# Tuning a minibinder against a YhcG N-terminal domain-containing protein

The target was a YhcG N-terminal domain-containing protein from Paraburkholderia, and the sequence used may represent a single domain of it.

Target sequence: MTDLLPNSPDYALWLTSLKLRVEQARQRAALSVNRELIGLYWQIGHDILERQERQGWGAKVIDRLASDLKAAFPDMRSFSPRNLKYMRAFAEA

The binder was a helical miniprotein of 78 residues.

Starting design: MTRAERREMWRRTRARARRASPEEFDEGYEEFDELQERIDELAGDESMDELFDRDPEIEAEYEEKGLFLFEGEKKAAQ

Backbone model:
Amino acid sequence: MTDLLPNSPDYALWLTSLKLRVEQARQRAALSVNRELIGLYWQIGHDILERQERQGWGAKVIDRLASDLKAAFPDMRSFSPRNLKYMRAFAEA
Amino acid sequence: MTRAERREMWRRTRARARRASPEEFDEGYEEFDELQERIDELAGDESMDELFDRDPEIEAEYEEKGLFLFEGEKKAAQ
Repeated sequence: MTDLLPNSPDYALWLTSLKLRVEQARQRAALSVNRELIGLYWQIGHDILERQERQGWGAKVIDRLASDLKAAFPDMRSFSPRNLKYMRAFAEA
Repeated sequence: MTRAERREMWRRTRARARRASPEEFDEGYEEFDELQERIDELAGDESMDELFDRDPEIEAEYEEKGLFLFEGEKKAAQ
């Protein structure tokens, strides 16, 4: 017997399924964001490498860039000096 | 990790990435997302660099998994 009230067994089962679908959609969106970010990080690394080789940007540019990006995007942990060095290293090959 | 060990890990990881299927890259992105969640949980208020200084094993995981995904992105850009 189906009951449309919030406490019915059919409602609870439907709600459990709905919660699963919501979480799966959120996970898929998060993975899509990560893919976009890795693409961006590759471009950042490539840009750093190219400018250091062609425009004489010094080693301190990494620290300056990390500071500026942290100031602009304070909730992103990824813009540390070490991670920027990884981005450059990964792009180099 | 020594310089020689890192060079070997890079060679192995790049070879694996060049042969990887789209499904293997999807799994790689899932693993990287899980690693980022672990990093956020373990670091708390620390910077990423502070965590890596005290936990070189998680840094090695980050380097290996990142390199795998970057190799895929380089292929797409070529």

The site on the target comprised a helical stretch bearing L31, N34, R35, I38, Y41 and W42, a loop containing R77 and S80, and a following helix bearing R82, N83, Y86, M87 and F90. It thus offered both hydrophobic surface and positively charged or polar groups.

All structures, and all judgments of whether binding rose, fell or held, came from computation rather than measurement. Each variant carried one mutation and was compared with the working design, the best sequence found up to that point.

## 1. Variant K74V

K74, in helix 4 of the binder, lay against the target's W42 and donated a hydrogen bond to the backbone of F90. With valine in its place, the binder was predicted to bind far less strongly than the working design.

No reliable bound structure emerged. Valine is short, branched and has no side-chain donor, so it probably could neither lie along the tryptophan ring as lysine did nor reach the target backbone.

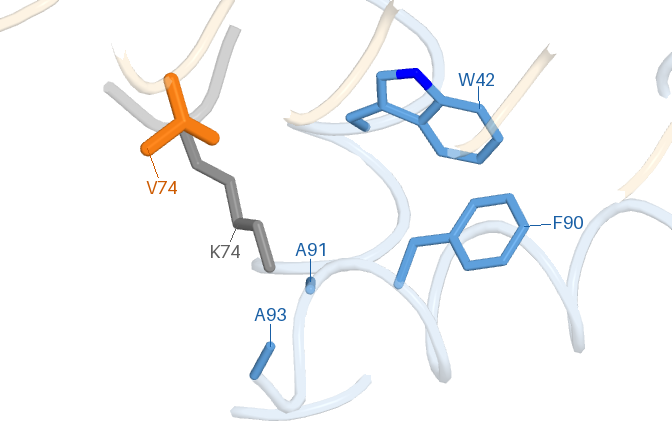
K74V near target residues W42, F90, A91 and A93, with the old side chain in gray, the new one in orange and the target's residues in blue. Here and below, any dashes link polar atoms that lie close in one sampled model; the discussion ignores those that don't recur across predictions.

## 2. Variant F70S

The binder's F70, also in helix 4, nestled among the target's I38, Y41, W42, M87 and F90. It was changed to serine, and the computed outcome was a steep decline in binding.

The variant could not be placed on the target with confidence. A small hydroxyl side chain would leave this hydrophobic pocket largely empty, which likely accounted for the loss.

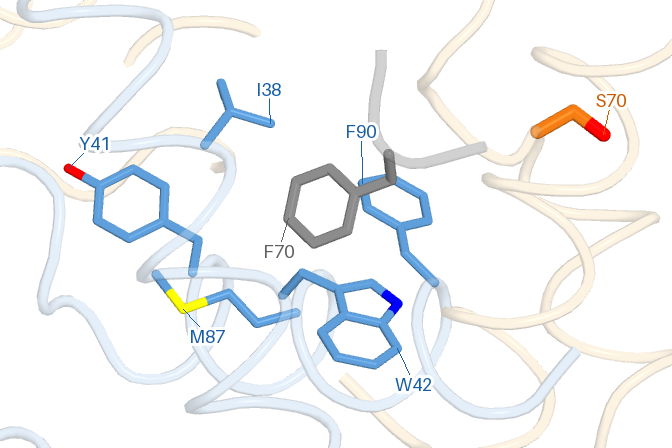
F70S, overlaid on the working design's pose, with target residues I38, Y41, W42, M87 and F90.

## 3. Variant L67I

L67 in helix 4 of the binder rested on the target's F90. For its isomer, isoleucine, the prediction was, in short, weaker binding.

I67 still touched F90, although the binder's K74 lost its hydrogen bond to that residue's backbone. Isoleucine branches closer to the main chain and suits helices less well than leucine, so a subtle change of fit may have been responsible.

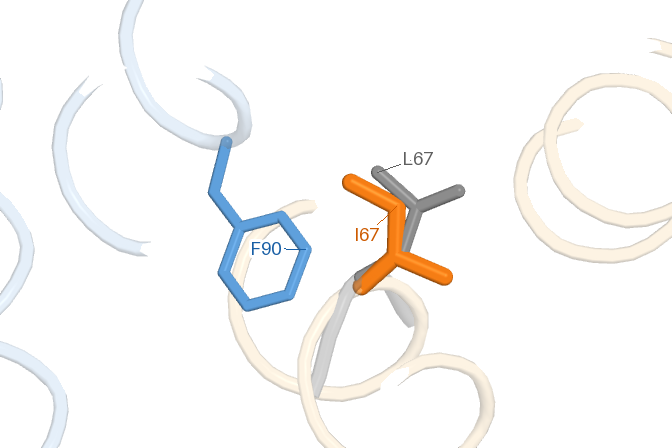
L67I beside the target's F90.

## 4. Variant F70L

Leucine was next placed at binder position 70, where phenylalanine reached the target's I38, Y41, W42, M87 and F90. Introducing it gave looser binding in the model.

L70 kept I38, W42 and F90 but no longer reached Y41 or M87. The binder's E63 and E73 also lost packing against the target's F90 and G39, respectively. Leucine fared less badly than serine, suggesting that hydrophobicity supplied part of what the pocket needed and the larger, flat ring supplied the rest.

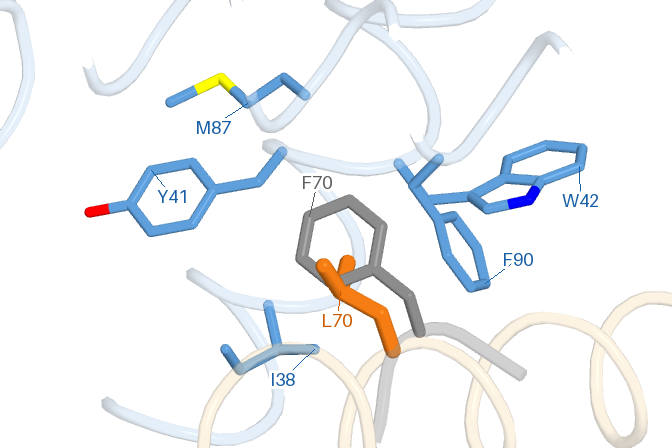
F70L among target residues I38, Y41, W42, M87 and F90.

## 5. Variant Q36H

Q36, in helix 2 of the binder, only grazed the target's N34. When histidine was evaluated there, the computed verdict was neutral, and the working design was retained.

H36 made no persistent contact, consistent with a peripheral position. The hydrogen bond from the binder's K74 moved from the backbone of the target's F90 to that of A93, so that particular pairing with F90 appeared dispensable.

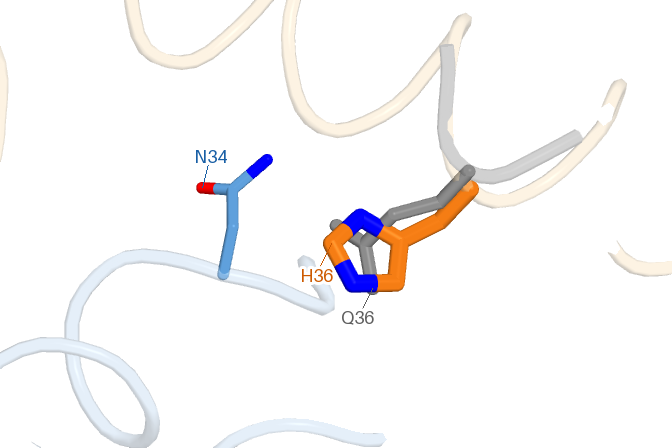
Q36H near the target's N34.

## 6. Variant Y62S

Y62 in helix 4 of the binder both packed against the target's N83 and formed a hydrogen bond with it. For serine, the predicted result was much worse binding.

No dependable model of the complex was obtained. Serine retains a hydroxyl group but holds it close to the backbone, so both the reach and the packing surface of tyrosine were presumably missed.

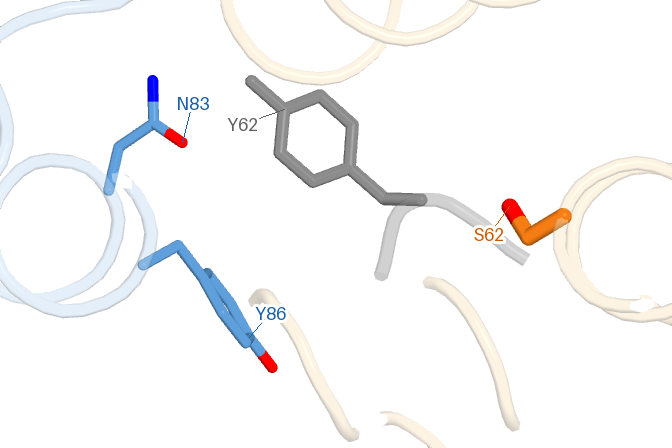
Y62S, superimposed on the working design's pose, with target residues N83 and Y86.

## 7. Variant D33R

The binder's D33, in helix 2, was hydrogen-bonded to the target's N34. The arginine variant appeared, by computation, to bind about as strongly as the working design, and it was not adopted.

R33 merely brushed the target's A30 and N34. Since the position tolerated both charge reversal and loss of the bond, that bond probably contributed little, as is common where water competes for polar groups.

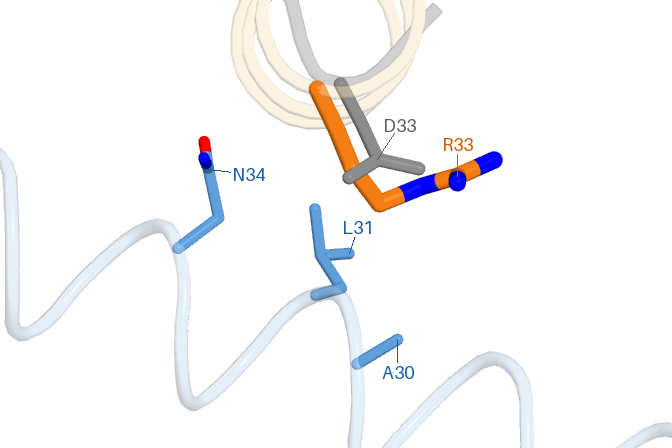
D33R with target residues A30, L31 and N34.

## 8. Variant E59L

E59, in helix 4 of the binder, formed a salt bridge with the target's R82, and both packed against and hydrogen-bonded to Y86. It was exchanged for leucine, and the predicted outcome was a large drop in binding.

The bound arrangement became uncertain. Leucine is similar in size to glutamate but can make neither polar interaction, which suggested that packing alone was insufficient here.

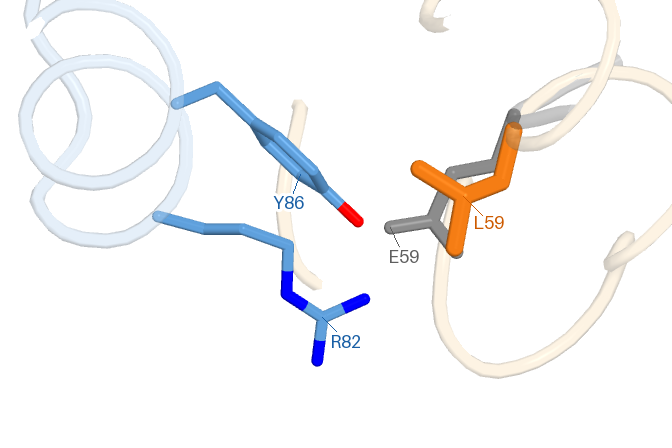
E59L beside target residues R82 and Y86.

## 9. Variant Y62E

Glutamate was substituted for the binder's Y62, the residue that lay against the target's N83 and hydrogen-bonded to it. In brief, far weaker binding was expected.

Again there was no trustworthy bound structure. Glutamate is longer than serine and can accept hydrogen bonds, yet it also fared poorly. Together the two variants implied a need for tyrosine's ring, or for the exact placement of its hydroxyl, beyond simple polarity.

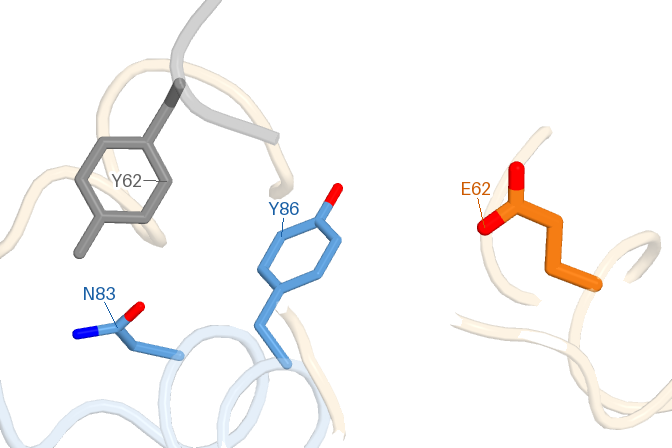
Y62E, overlaid on the working design's pose, with target residues N83 and Y86.

## 10. Variant Y29A

Y29 in helix 2 of the binder covered the target's N34, R35 and I38. Introducing alanine loosened the predicted binding.

A29 retained only a glancing contact with R35. The broad ring had probably contributed by burying I38 and the nonpolar portions of its neighbors, an area that a methyl group could not span.

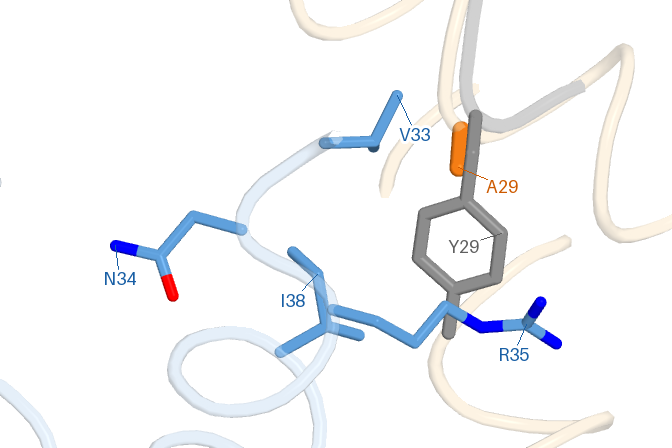
Y29A with target residues V33, N34, R35 and I38.

## 11. Variant E59R

Arginine replaced the binder's E59, which paired with the target's R82 and made packing and hydrogen-bond contacts with Y86. The computed verdict was a loss of binding, though a smaller one than with leucine.

R59 placed a positive charge close to R82 but kept a hydrogen bond to Y86, while the binder's D49 gained a salt bridge with R82. These interactions may have cushioned the repulsion. Both substitutions pointed to a preference for an acid able to engage the two target residues at once.

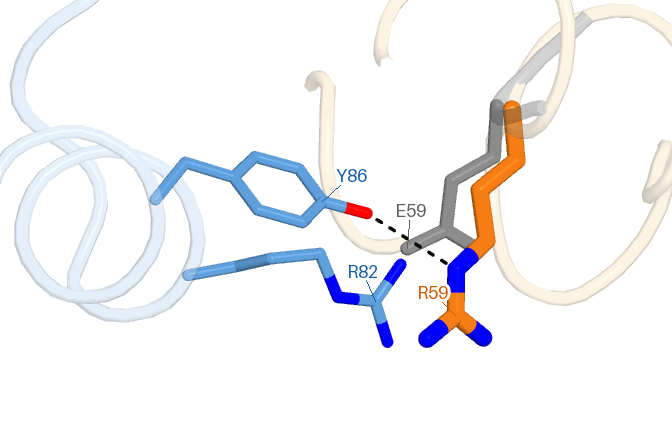
E59R beside target residues R82 and Y86.

## 12. Variant L67N

The binder's L67, which leaned on the target's F90, was changed to asparagine. The prediction came out worse for binding.

N67 still contacted F90, but the binder's E63 lost its packing there and gained a hydrogen bond to the target's Y86. A polar amide is a poor partner for a phenyl ring. Because isoleucine had also fallen short, leucine's shape and helical preference probably mattered alongside its hydrophobicity.

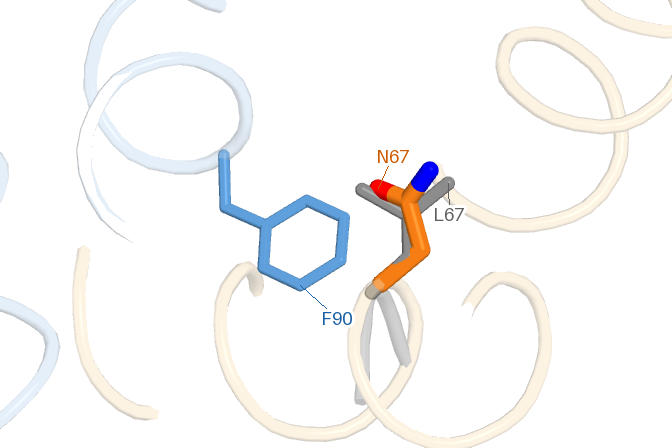
L67N next to the target's F90.

## 13. Variant M48Y

M48, in helix 3 of the binder, was tucked against the target's R77 and N83. The tyrosine variant was predicted to bind far less strongly than the working design.

Its position on the target could not be established reliably. Methionine is slender and flexible, and a rigid aromatic ring may have been too bulky for the space beside the target's loop.

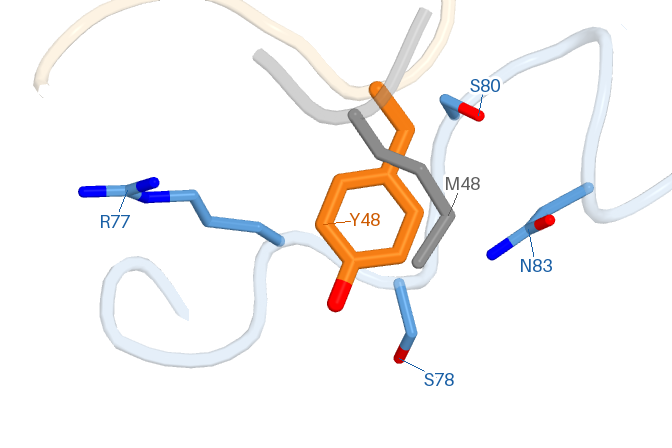
M48Y with target residues R77, S78, S80 and N83.

## 14. Variant D49E

D49 in helix 3 of the binder hydrogen-bonded to the target's S80 and to the backbone of R82, against which it also packed. It was lengthened to glutamate, and the modelled outcome was a severe decline in binding.

No convincing complex was found, even though the charge was preserved. Aspartate appeared to cap the start of the target's helix, an interaction with strict geometry, and one extra methylene probably pushed the carboxylate out of position.

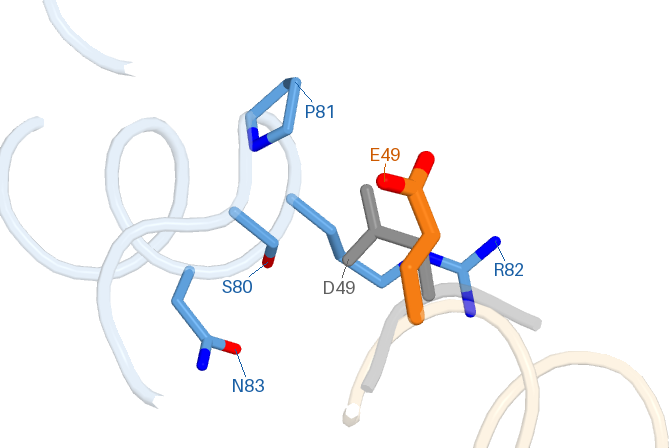
D49E with target residues S80, P81, R82 and N83.

## 15. Variant G66L

G66, in helix 4 of the binder, made only marginal contact with the target's F90. For leucine, the short answer was better predicted binding, and this variant became the working design.

L66 packed against F90. The binder also gained hydrogen bonds from R14 to the backbone of F90 and from Q36 to the target's N34, while its F70 lost contact with I38 and its K74 lost the bond to F90. Leucine probably filled space that glycine had left vacant, and it may also have steadied the helix.

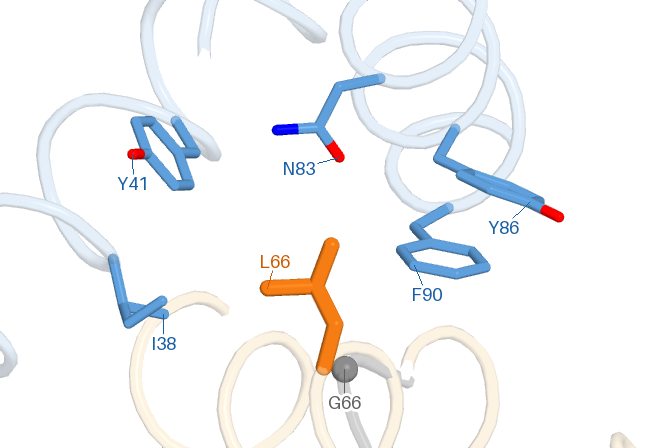
G66L among target residues I38, Y41, N83, Y86 and F90.

## 16. Variant D26E

In the working design, now carrying G66L, D26 of helix 2 formed a salt bridge with the target's R35. Introducing glutamate left the computed binding about level, and the mutation was not carried forward.

E26 had no lasting contact with the target, so the salt bridge seemed to be worth little. The same lengthening had been very costly at binder position 49, illustrating how much a conservative substitution depends on its surroundings.

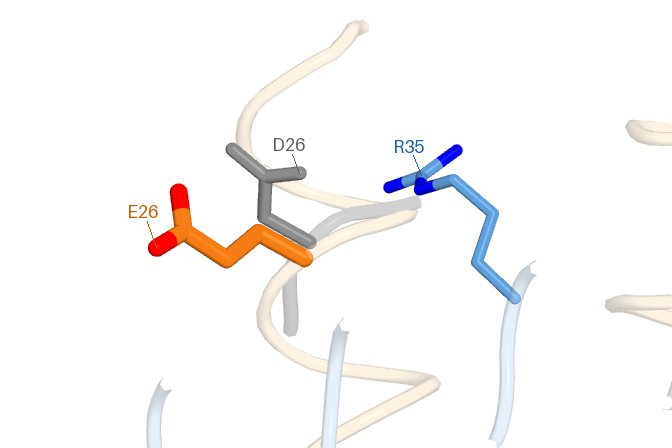
D26E near the target's R35.

## 17. Variant E46R

E46, in a loop of the binder, used its backbone to hydrogen-bond to the target's R77. With arginine, the predicted verdict was neutral, leaving the working design unchanged.

R46 made the same bond. A main-chain interaction can survive replacement of the side chain, which likely explained why even charge reversal was tolerated.

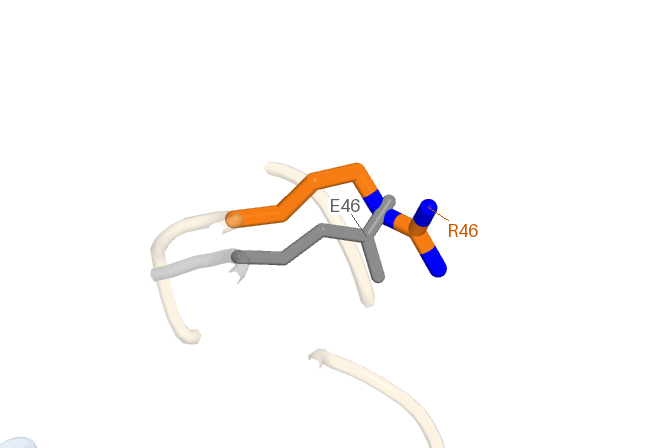
E46R, with no target residue close enough to be drawn.

## 18. Variant F32W

F32, in helix 2 of the binder, packed against the target's I38. With tryptophan, the prediction came out better for binding, and the mutation was kept.

W32 retained I38 and extended to the target's N34, while the binder's Q36 gave up its hydrogen bond to N34. The larger indole ring probably buried enough additional surface to outweigh that loss.

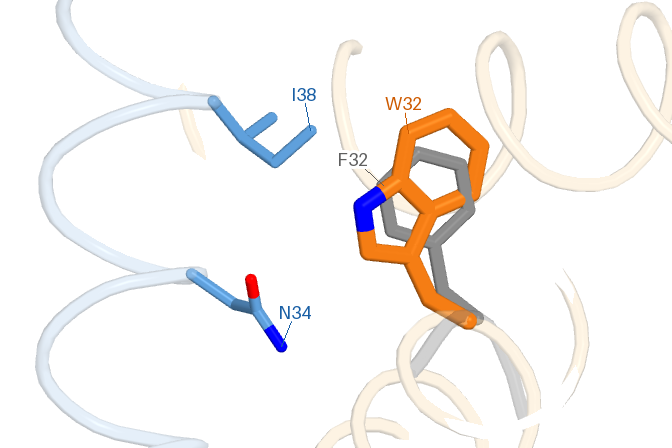
F32W beside target residues N34 and I38.

## The resulting design

The best design combined G66L and F32W. It was predicted to bind far better than the starting design, and its interface was modelled with confidence.

Final sequence: MTRAERREMWRRTRARARRASPEEFDEGYEEWDELQERIDELAGDESMDELFDRDPEIEAEYEEKLLFLFEGEKKAAQ

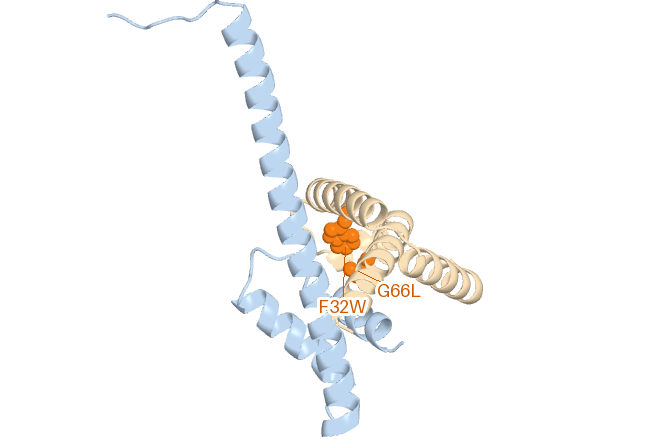
The final complex, with the target in pale blue, the binder in pale orange and the side chains that differ from the start as orange spheres.

## What the target wanted from a binder

The predictions favored generous hydrophobic coverage of the target's helices. Binder F70 filled the pocket around Y41, W42, M87 and F90, leucines at 66 and 67 adjoined F90, and the long K74 side chain lay along W42. Large aromatic residues at binder positions 29 and 32 covered the target's N34 and I38.

Around the target's R77 to Y86, the predictions favored precise fit: binder D49 for S80 and the R82 backbone, E59 for R82 and Y86, Y62 for N83, and a flexible M48 between R77 and N83. Binder positions 26, 33, 36 and 46 tolerated the substitutions tried.

The changes to avoid, by these computations, were shrinking binder residues 29, 62, 70 or 74, removing the acid at 59, lengthening it at 49, placing a bulky ring at 48, and putting a polar or beta-branched side chain at 67.